The target is a PH domain-containing protein from Cyanobacteriota. Its binding site spans helices and adjoining loops and mixes charged side chains with aromatic and aliphatic ones.

Target sequence: MPTNEERYRKWVNHVRNRIAEEPRQKAWVIEKECWKLIDLAIDPICSDEKVKRMLTLILDDSDMQLLEELSPFDEGDISQASLLVRKVKTRLISDLQG

The starting binder, an 82-residue minibinder that meets the site with two helices, has this sequence: SLEELEERYDDLMDIVVFLVRAIRDVKAEMERGGSEELKERKKELVEEYKEVEREMAEVKRMIRKIFREARRRRRRRRRRRR

Predicted starting complex, target first:
Amino acid sequence: MPTNEERYRKWVNHVRNRIAEEPRQKAWVIEKECWKLIDLAIDPICSDEKVKRMLTLILDDSDMQLLEELSPFDEGDISQASLLVRKVKTRLISDLQG
Amino acid sequence: SLEELEERYDDLMDIVVFLVRAIRDVKAEMERGGSEELKERKKELVEEYKEVEREMAEVKRMIRKIFREARRRRRRRRRRRR
């Protein structure tokens, strides 16, 4: 079983590969991949528990509680999801630099 | 195929990021001087966002079905011969 840290490293490498495929669109690729991660965590039917556990490396307890309350189909939740995406993006950008 | 479904999910996510940014921009414009046109535009963007999210949920369901079926085939091969 991969640890949460091993899953995170694999995800960072995945993003690195996606950037290499579209190097002129780096900022867009980063944004999209962070949204995908949050989308997988908040899906009410198909929620990915491994992604949620990995997100605990980035998000604090209150962020994780918020994550559990979000719905992908609610306009008010778009702004809250964007805040969580921003936190994930900040950590990812730091780790892409080394 | 799995590759086609993953590509479709990726394409839908491009639309989501665009819509989230567009909704943010309309909200900011409404704060500077709201109008019924801006309210209607925001409503249309939110409805498009919801439709894309529903499509993404279906694509994710289909991807997960493929992985579940692959796991079942591996378990059957390990337990006994067909």
């Amino acid at each position: 079983m991969p640890t949460n840290e091993e899953r995170y490293r694999k995800w960072v490498n995945h993003v690195r590969n996606r950037i290499a495929e579209e190097p002129r669109q780096k900022a867009w690729v980063i944004e999209k991949e962070c949204w995908k991660l949050i989308d997988l965590a908040i899906d009410p039917i198909c929620s990915d528990e491994k992604v949620k556990r990995m997100l605990t490396l980035i998000l604090d307890d209150s962020d994780m509680q918020l994550l559990e309350e979000l719905s992908p189909f609610d306009e008010g939740d778009i702004s809250q999801a964007s805040l969580l995406v921003r936190k994930v993006k900040t950590r990812l950008i730091s780790d892409l630099q080394g | 195929s799995l590759e086609e479904l993953e590509e479709r999910y990726d394409d839908l996510m491009d639309i989501v990021v665009f819509l989230v940014r567009a909704i943010r921009d309309v909200k900011a414009e409404m704060e500077r001087g709201g109008s019924e046109e801006l309210k209607e535009r925001k409503k249309e963007l939110v409805e498009e966002y919801k439709e894309v999210e529903r499509e993404m949920a279906e694509v994710k369901r289909m991807i997960r079905k493929i992985f579940r079926e692959a796991r079942r085939r591996r378990r059957r091969r390990r337990r006994r011969r067909r």

All structures and binding effects described here come from computation rather than experiment. Each mutant is made from the parent, the best design so far, and changes always refer to the binder.

## Mutant 1: D10E/K50H/E53N

Binder Asp10, in helix 1, forms salt bridges with target Arg18, Lys32 and Lys36. In helix 2, Lys50 and Glu53 lie against target Phe73. When evaluated, the changes greatly hurt predicted binding, and no reliable pose emerges. The longer glutamate may fit the basic cluster poorly, but its effect is not isolated.

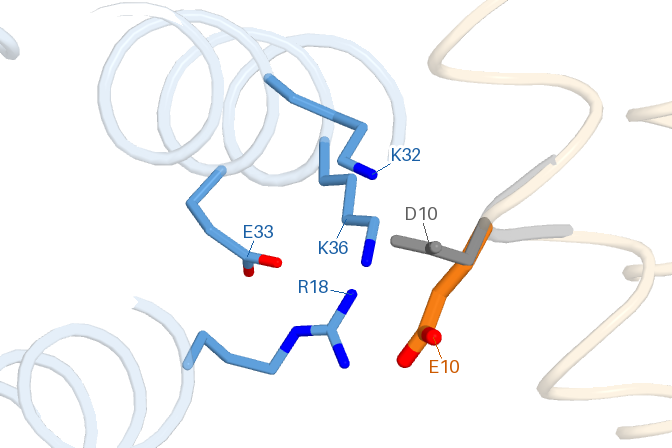
D10E on the parent's pose, with the old side chain gray, the new one orange, and target Arg18, Lys32, Glu33 and Lys36 blue. Only one of the repeated predictions is pictured each time, with dashes for its possible hydrogen bonds; the description keeps to bonds found in a majority of the models.

## Mutant 2: D10N/M13A/R61E

Beside binder Asp10 and its salt bridges, Met13 nestles among target Lys32, Trp35, Lys36 and Asp39. Binder Arg61 grazes target Cys46. The modelled interface is far less stable, with no dependable placement. Losing both a charge and a sizeable nonpolar side chain plausibly loosens helix 1.

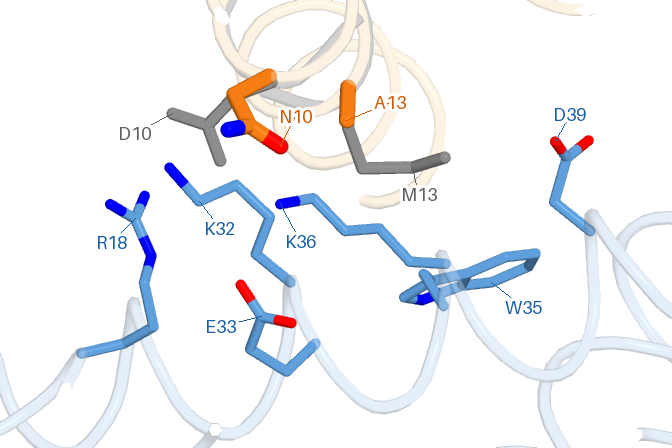
D10N/M13A on the parent's pose, near target Arg18, Lys32, Trp35 and Lys36.

## Mutant 3: R24L/R54K/R79L

Binder Arg24, in helix 1, and Arg79, in the tail, have no lasting contacts, while Arg54 rests on target Phe73. The model indicates improved binding, and this mutant becomes the parent. Leu24 meets target Ile78 and Ser79, and binder Ile23 also reaches Ile78. The added nonpolar contact may outweigh Lys54's lighter touch and a lost salt bridge from binder Lys42 to target Glu75.

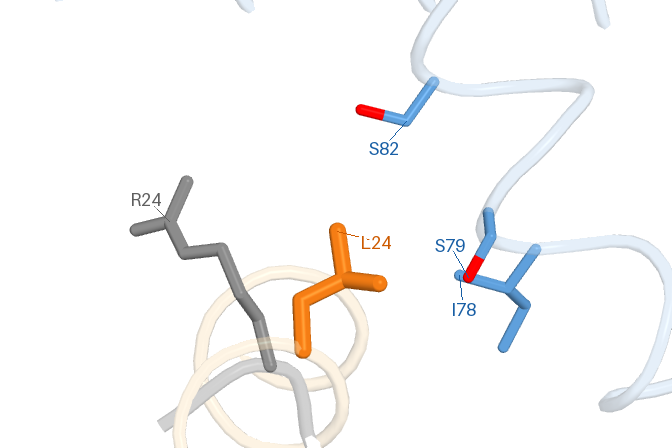
R24L beside target Ile78, Ser79 and Ser82.

## Mutant 4: D14L/I23Y/E53D

Binder Asp14 hydrogen-bonds to target Trp28 and pairs with target Lys32. Ile23 touches target Ile78, and Glu53 touches target Pro72 and Phe73. The changes severely hurt predicted binding, leaving the pose uncertain. Leucine can make neither of Asp14's polar interactions, which may contribute.

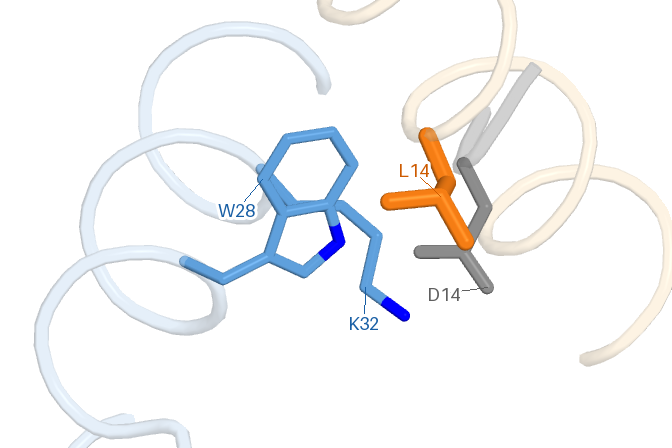
D14L on the parent's pose, near target Trp28 and Lys32.

## Mutant 5: M13Y/E53K/K60Y

Binder Met13 sits against target Trp35, Glu53 lies near the like-charged target Asp39, and Lys60 bridges target Asp39 and Asp43. The interface is predicted to be much less stable, and its geometry is unresolved. Any charge relief from Lys53 may be outweighed by extra bulk at position 13 and the loss of Lys60's salt bridges.

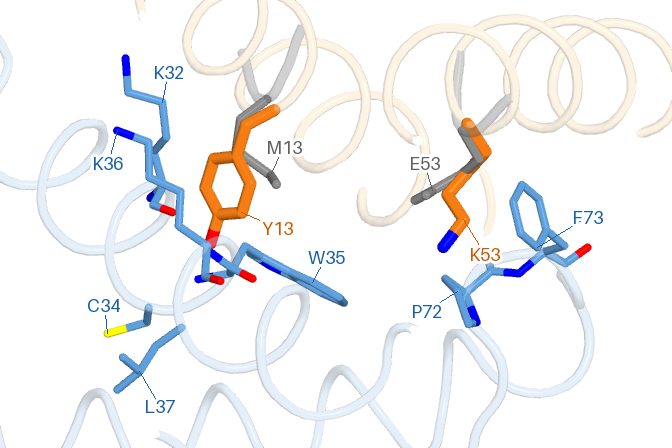
M13Y/E53K on the parent's pose, near target Lys32, Trp35, Lys36, Pro72 and Phe73.

## Mutant 6: Y9Q/E53I/K60N

Binder Tyr9 leans on target Lys36 and hydrogen-bonds to target Asp39, one of Lys60's two acidic partners. Glu53 contacts target Pro72 and Phe73. Computed binding is greatly impaired. Ile53 keeps that packing, but Gln9 disengages, and Asn60 trades two salt bridges for a hydrogen bond to target Asp39 and contact with target Leu40. Weaker pairing with the acidic patch is a likely cause.

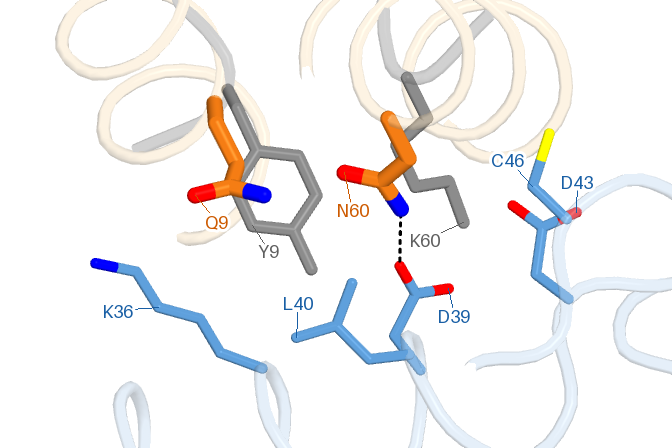
Y9Q/K60N beside target Lys36, Asp39, Leu40 and Asp43.

## Mutant 7: K27R/K50R/R61N

Binder Lys27 hydrogen-bonds to target Ser79, Lys50 brushes target Phe73 and Glu75, and Arg61 skims target Cys46. The changes neither clearly help nor hurt predicted binding, so the parent stays. Arg27 bonds to the backbone of target Glu75 and Arg50 pairs with its side chain, while Asn61 makes no regular contact. These gains and losses may roughly cancel.

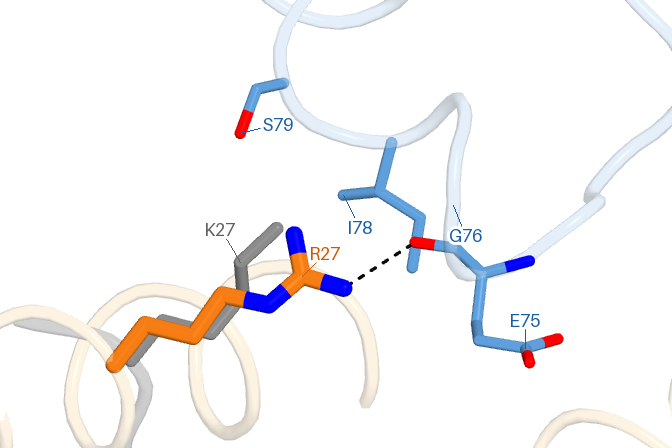
K27R beside target Glu75, Ile78 and Ser79.

## Mutant 8: V46F/R80F/R82D

Binder Val46, in helix 2, touches only target Glu75, and the two tail arginines have no stable partners. The modelled interface is more stable, and this mutant becomes the parent. Phe46 spreads across target Asp74, Glu75 and Ile78, and binder Lys42 regains its salt bridge, although Ile23 and Leu24 leave target Ile78. Because the tail stays unengaged, the ring's broader coverage is the likeliest explanation, though it is not tested alone.

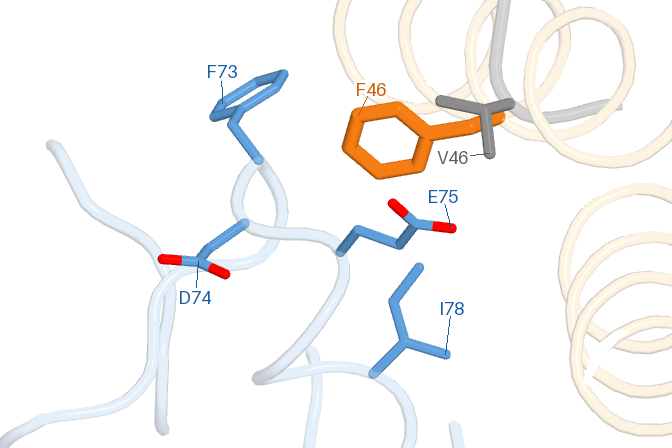
V46F beside target Phe73, Asp74, Glu75 and Ile78.

## Mutant 9: M13Y/A57S/K60F

Binder Met13 lies along the target's Trp35 helix, Ala57 has no consistent contact, and Lys60 pairs with target Asp39 and Asp43. The model shows sharply impaired binding and no trustworthy pose. Phenylalanine cannot form salt bridges, and tyrosine may crowd the space that suits a flexible methionine.

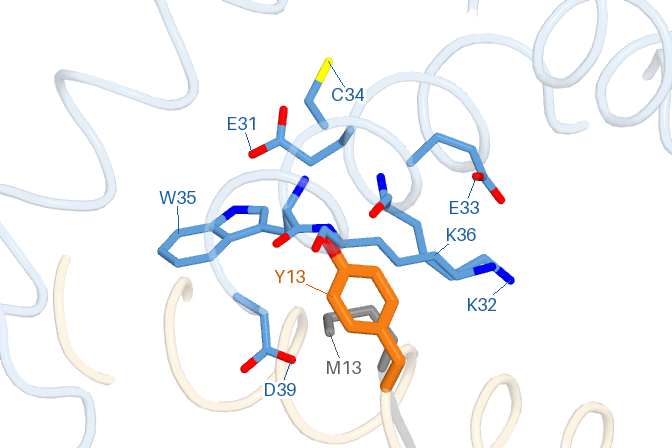
M13Y on the parent's pose, near target Lys32, Trp35, Lys36 and Asp39.

## Mutant 10: D14Q/V20F/R81K

Binder Asp14 engages target Trp28 and Lys32, Val20 fits against target Trp35 and Ile78, and Arg81 is in the free tail. The changes badly hurt predicted binding, and new contacts cannot be assigned. Glutamine lacks the charge that complements target Lys32, and phenylalanine may be too large for position 20.

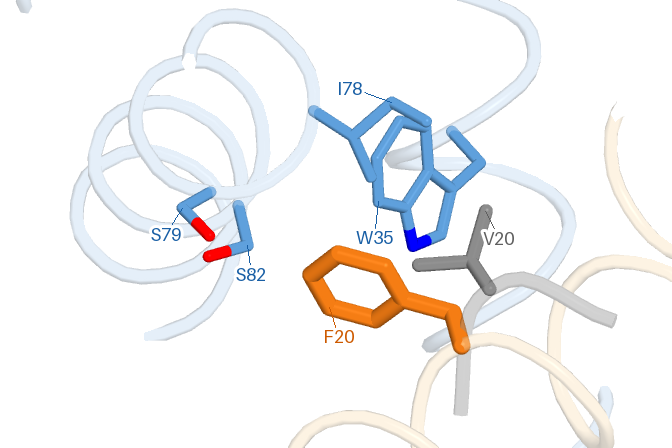
V20F with target Trp35, Ile78, Ser79 and Ser82.

## Mutant 11: M13P/K42M/E53P

Binder Met13 contacts target Trp35 and its neighbours, Lys42 pairs with target Glu75, and Glu53 meets target Pro72 and Phe73. The interface is expected to be far less stable, with no convincing arrangement found. Proline lacks the backbone hydrogen that helical bonding needs, so both helices may be distorted.

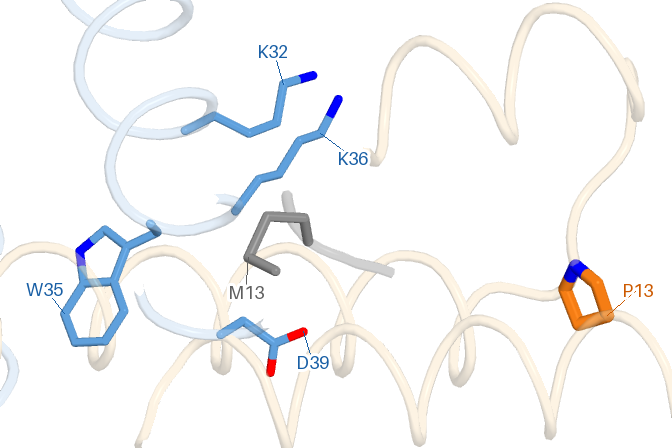
M13P on the parent's pose, near target Lys32, Trp35, Lys36 and Asp39.

## Mutant 12: D10A/D14Q/R64W

Binder Asp10 and Asp14 pair with the target's basic cluster, while Arg64 binds target Asp43 and the Cys46 backbone. Modelled binding is heavily impaired, and the binder's position is unclear. Removing salt bridges from both helices at once is a plausible cause.

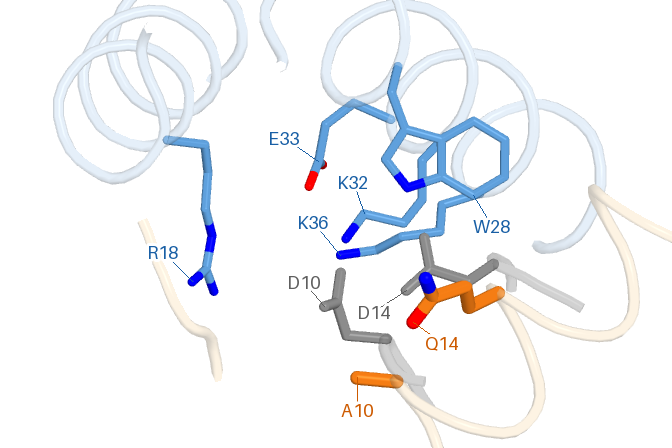
D10A/D14Q with target Arg18, Trp28, Lys32 and Lys36.

## Mutant 13: M13Y/F80W/D82N

Binder Met13 contacts target Lys32, Trp35, Lys36 and Asp39, whereas Phe80 and Asp82 have no regular partners. The changes strongly hurt predicted binding. Tyr13 keeps methionine's neighbours and hydrogen-bonds to target Asp39, but binder Tyr9 loses its own bond there, and binder Asp10 and Tyr49 lose some packing. With the tail still unengaged, disturbance by the rigid ring is the likeliest reason.

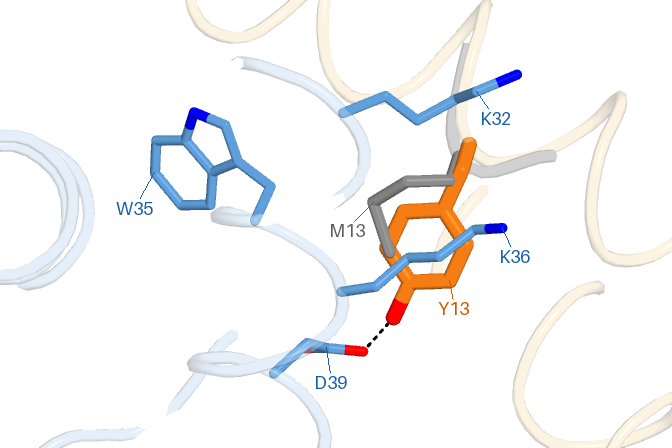
M13Y among target Lys32, Trp35, Lys36 and Asp39.

## Mutant 14: D14E/V17I/Y49M

Binder Asp14 and Val17 both contact target Trp28 and Lys32. Tyr49 lies on target Pro72 and Ile78 and hydrogen-bonds to the proline's backbone. The computed interface is less stable. Ile17 adds target Glu31, and Glu14 keeps the salt bridge but loses the hydrogen bond to target Trp28. Met49 makes only glancing contact. The lost hydrogen bonds and ring packing probably outweigh the gains.

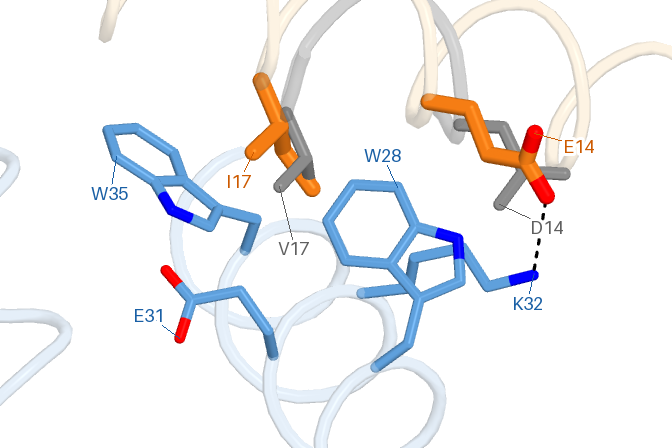
D14E/V17I beside target Trp28, Glu31, Lys32 and Trp35.

## Mutant 15: Y9F/Y49H/K54Q

Binder Tyr9 and Tyr49 hydrogen-bond to target Asp39 and Pro72, respectively, and Lys54 touches target Phe73. The model reports impaired binding. Phe9 reaches target Leu40 but has no hydroxyl for Asp39. His49 keeps its hydrogen bond but no longer packs against target Pro72, while Gln54 retains its contact. The missing hydroxyl and smaller ring may both matter, as may a lost salt bridge between binder Arg64 and target Asp43.

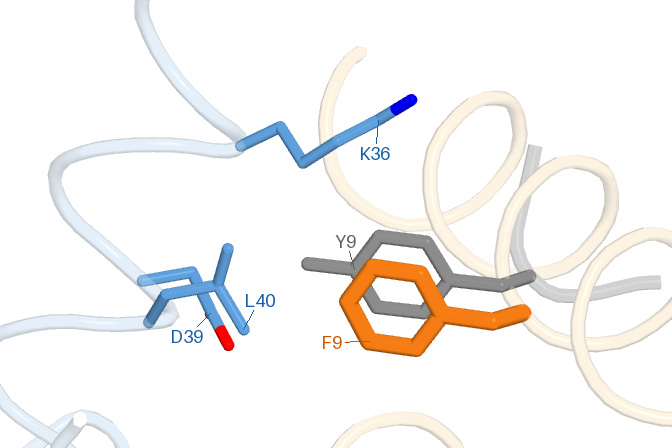
Y9F beside target Lys36, Asp39 and Leu40.

## Mutant 16: D10S/R21Y/K50M

Binder Asp10 bridges the target's basic cluster, Arg21 rests on target Trp28, and Lys50 on target Phe73. The changes hurt predicted binding. Ser10 hydrogen-bonds only to target Lys32, Tyr21 bonds to target Glu31 and Trp35, and Met50 keeps its contact. The new hydrogen bonds apparently cannot replace the salt bridges lost at binder position 10 and, again, Arg64.

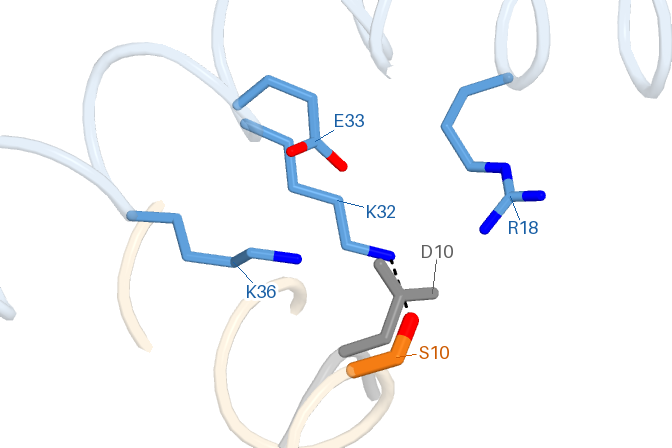
D10S beside target Arg18, Lys32, Glu33 and Lys36.

## What the predictions favor

The best design is mutant 8, which carries R24L/V46F/R54K/R79L/R80F/R82D and is predicted to bind better than the start, with a confidently modelled interface.

Final sequence: SLEELEERYDDLMDIVVFLVRAILDVKAEMERGGSEELKERKKELFEEYKEVEKEMAEVKRMIRKIFREARRRRRRRRLFRD

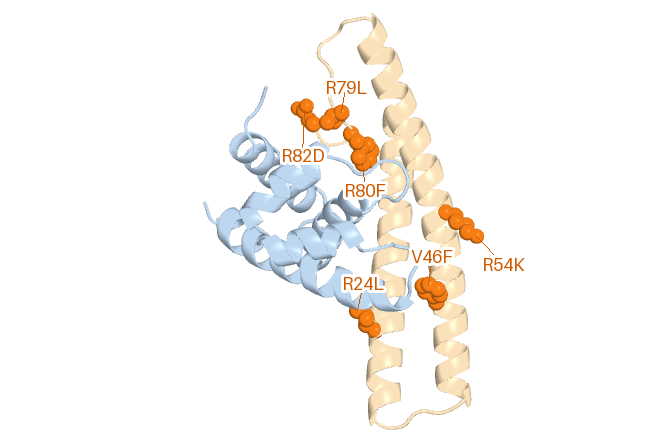
The final complex, with the target pale blue, the binder pale orange, and side chains that differ from the start as orange spheres.

The predictions favor a binder that complements both charged patches. Aspartates at binder positions 10 and 14 face the target cluster of Arg18, Lys32 and Lys36, while binder Lys60 and Arg64 face the patch of target Asp39 and Asp43. A flexible Met13 and compact valines at 17 and 20 cover target Trp35, and tyrosines at 9 and 49 combine packing with hydrogen bonds. Gains accompany nonpolar side chains, leucine at 24 and phenylalanine at 46, along the target stretch from Asp74 to Ser79.

Because changes always come in groups, these preferences are inferences. The predictions argue against neutralizing the binder's charges at 10, 14, 60 and 64, replacing Met13 or either interface tyrosine, and putting proline in the helices.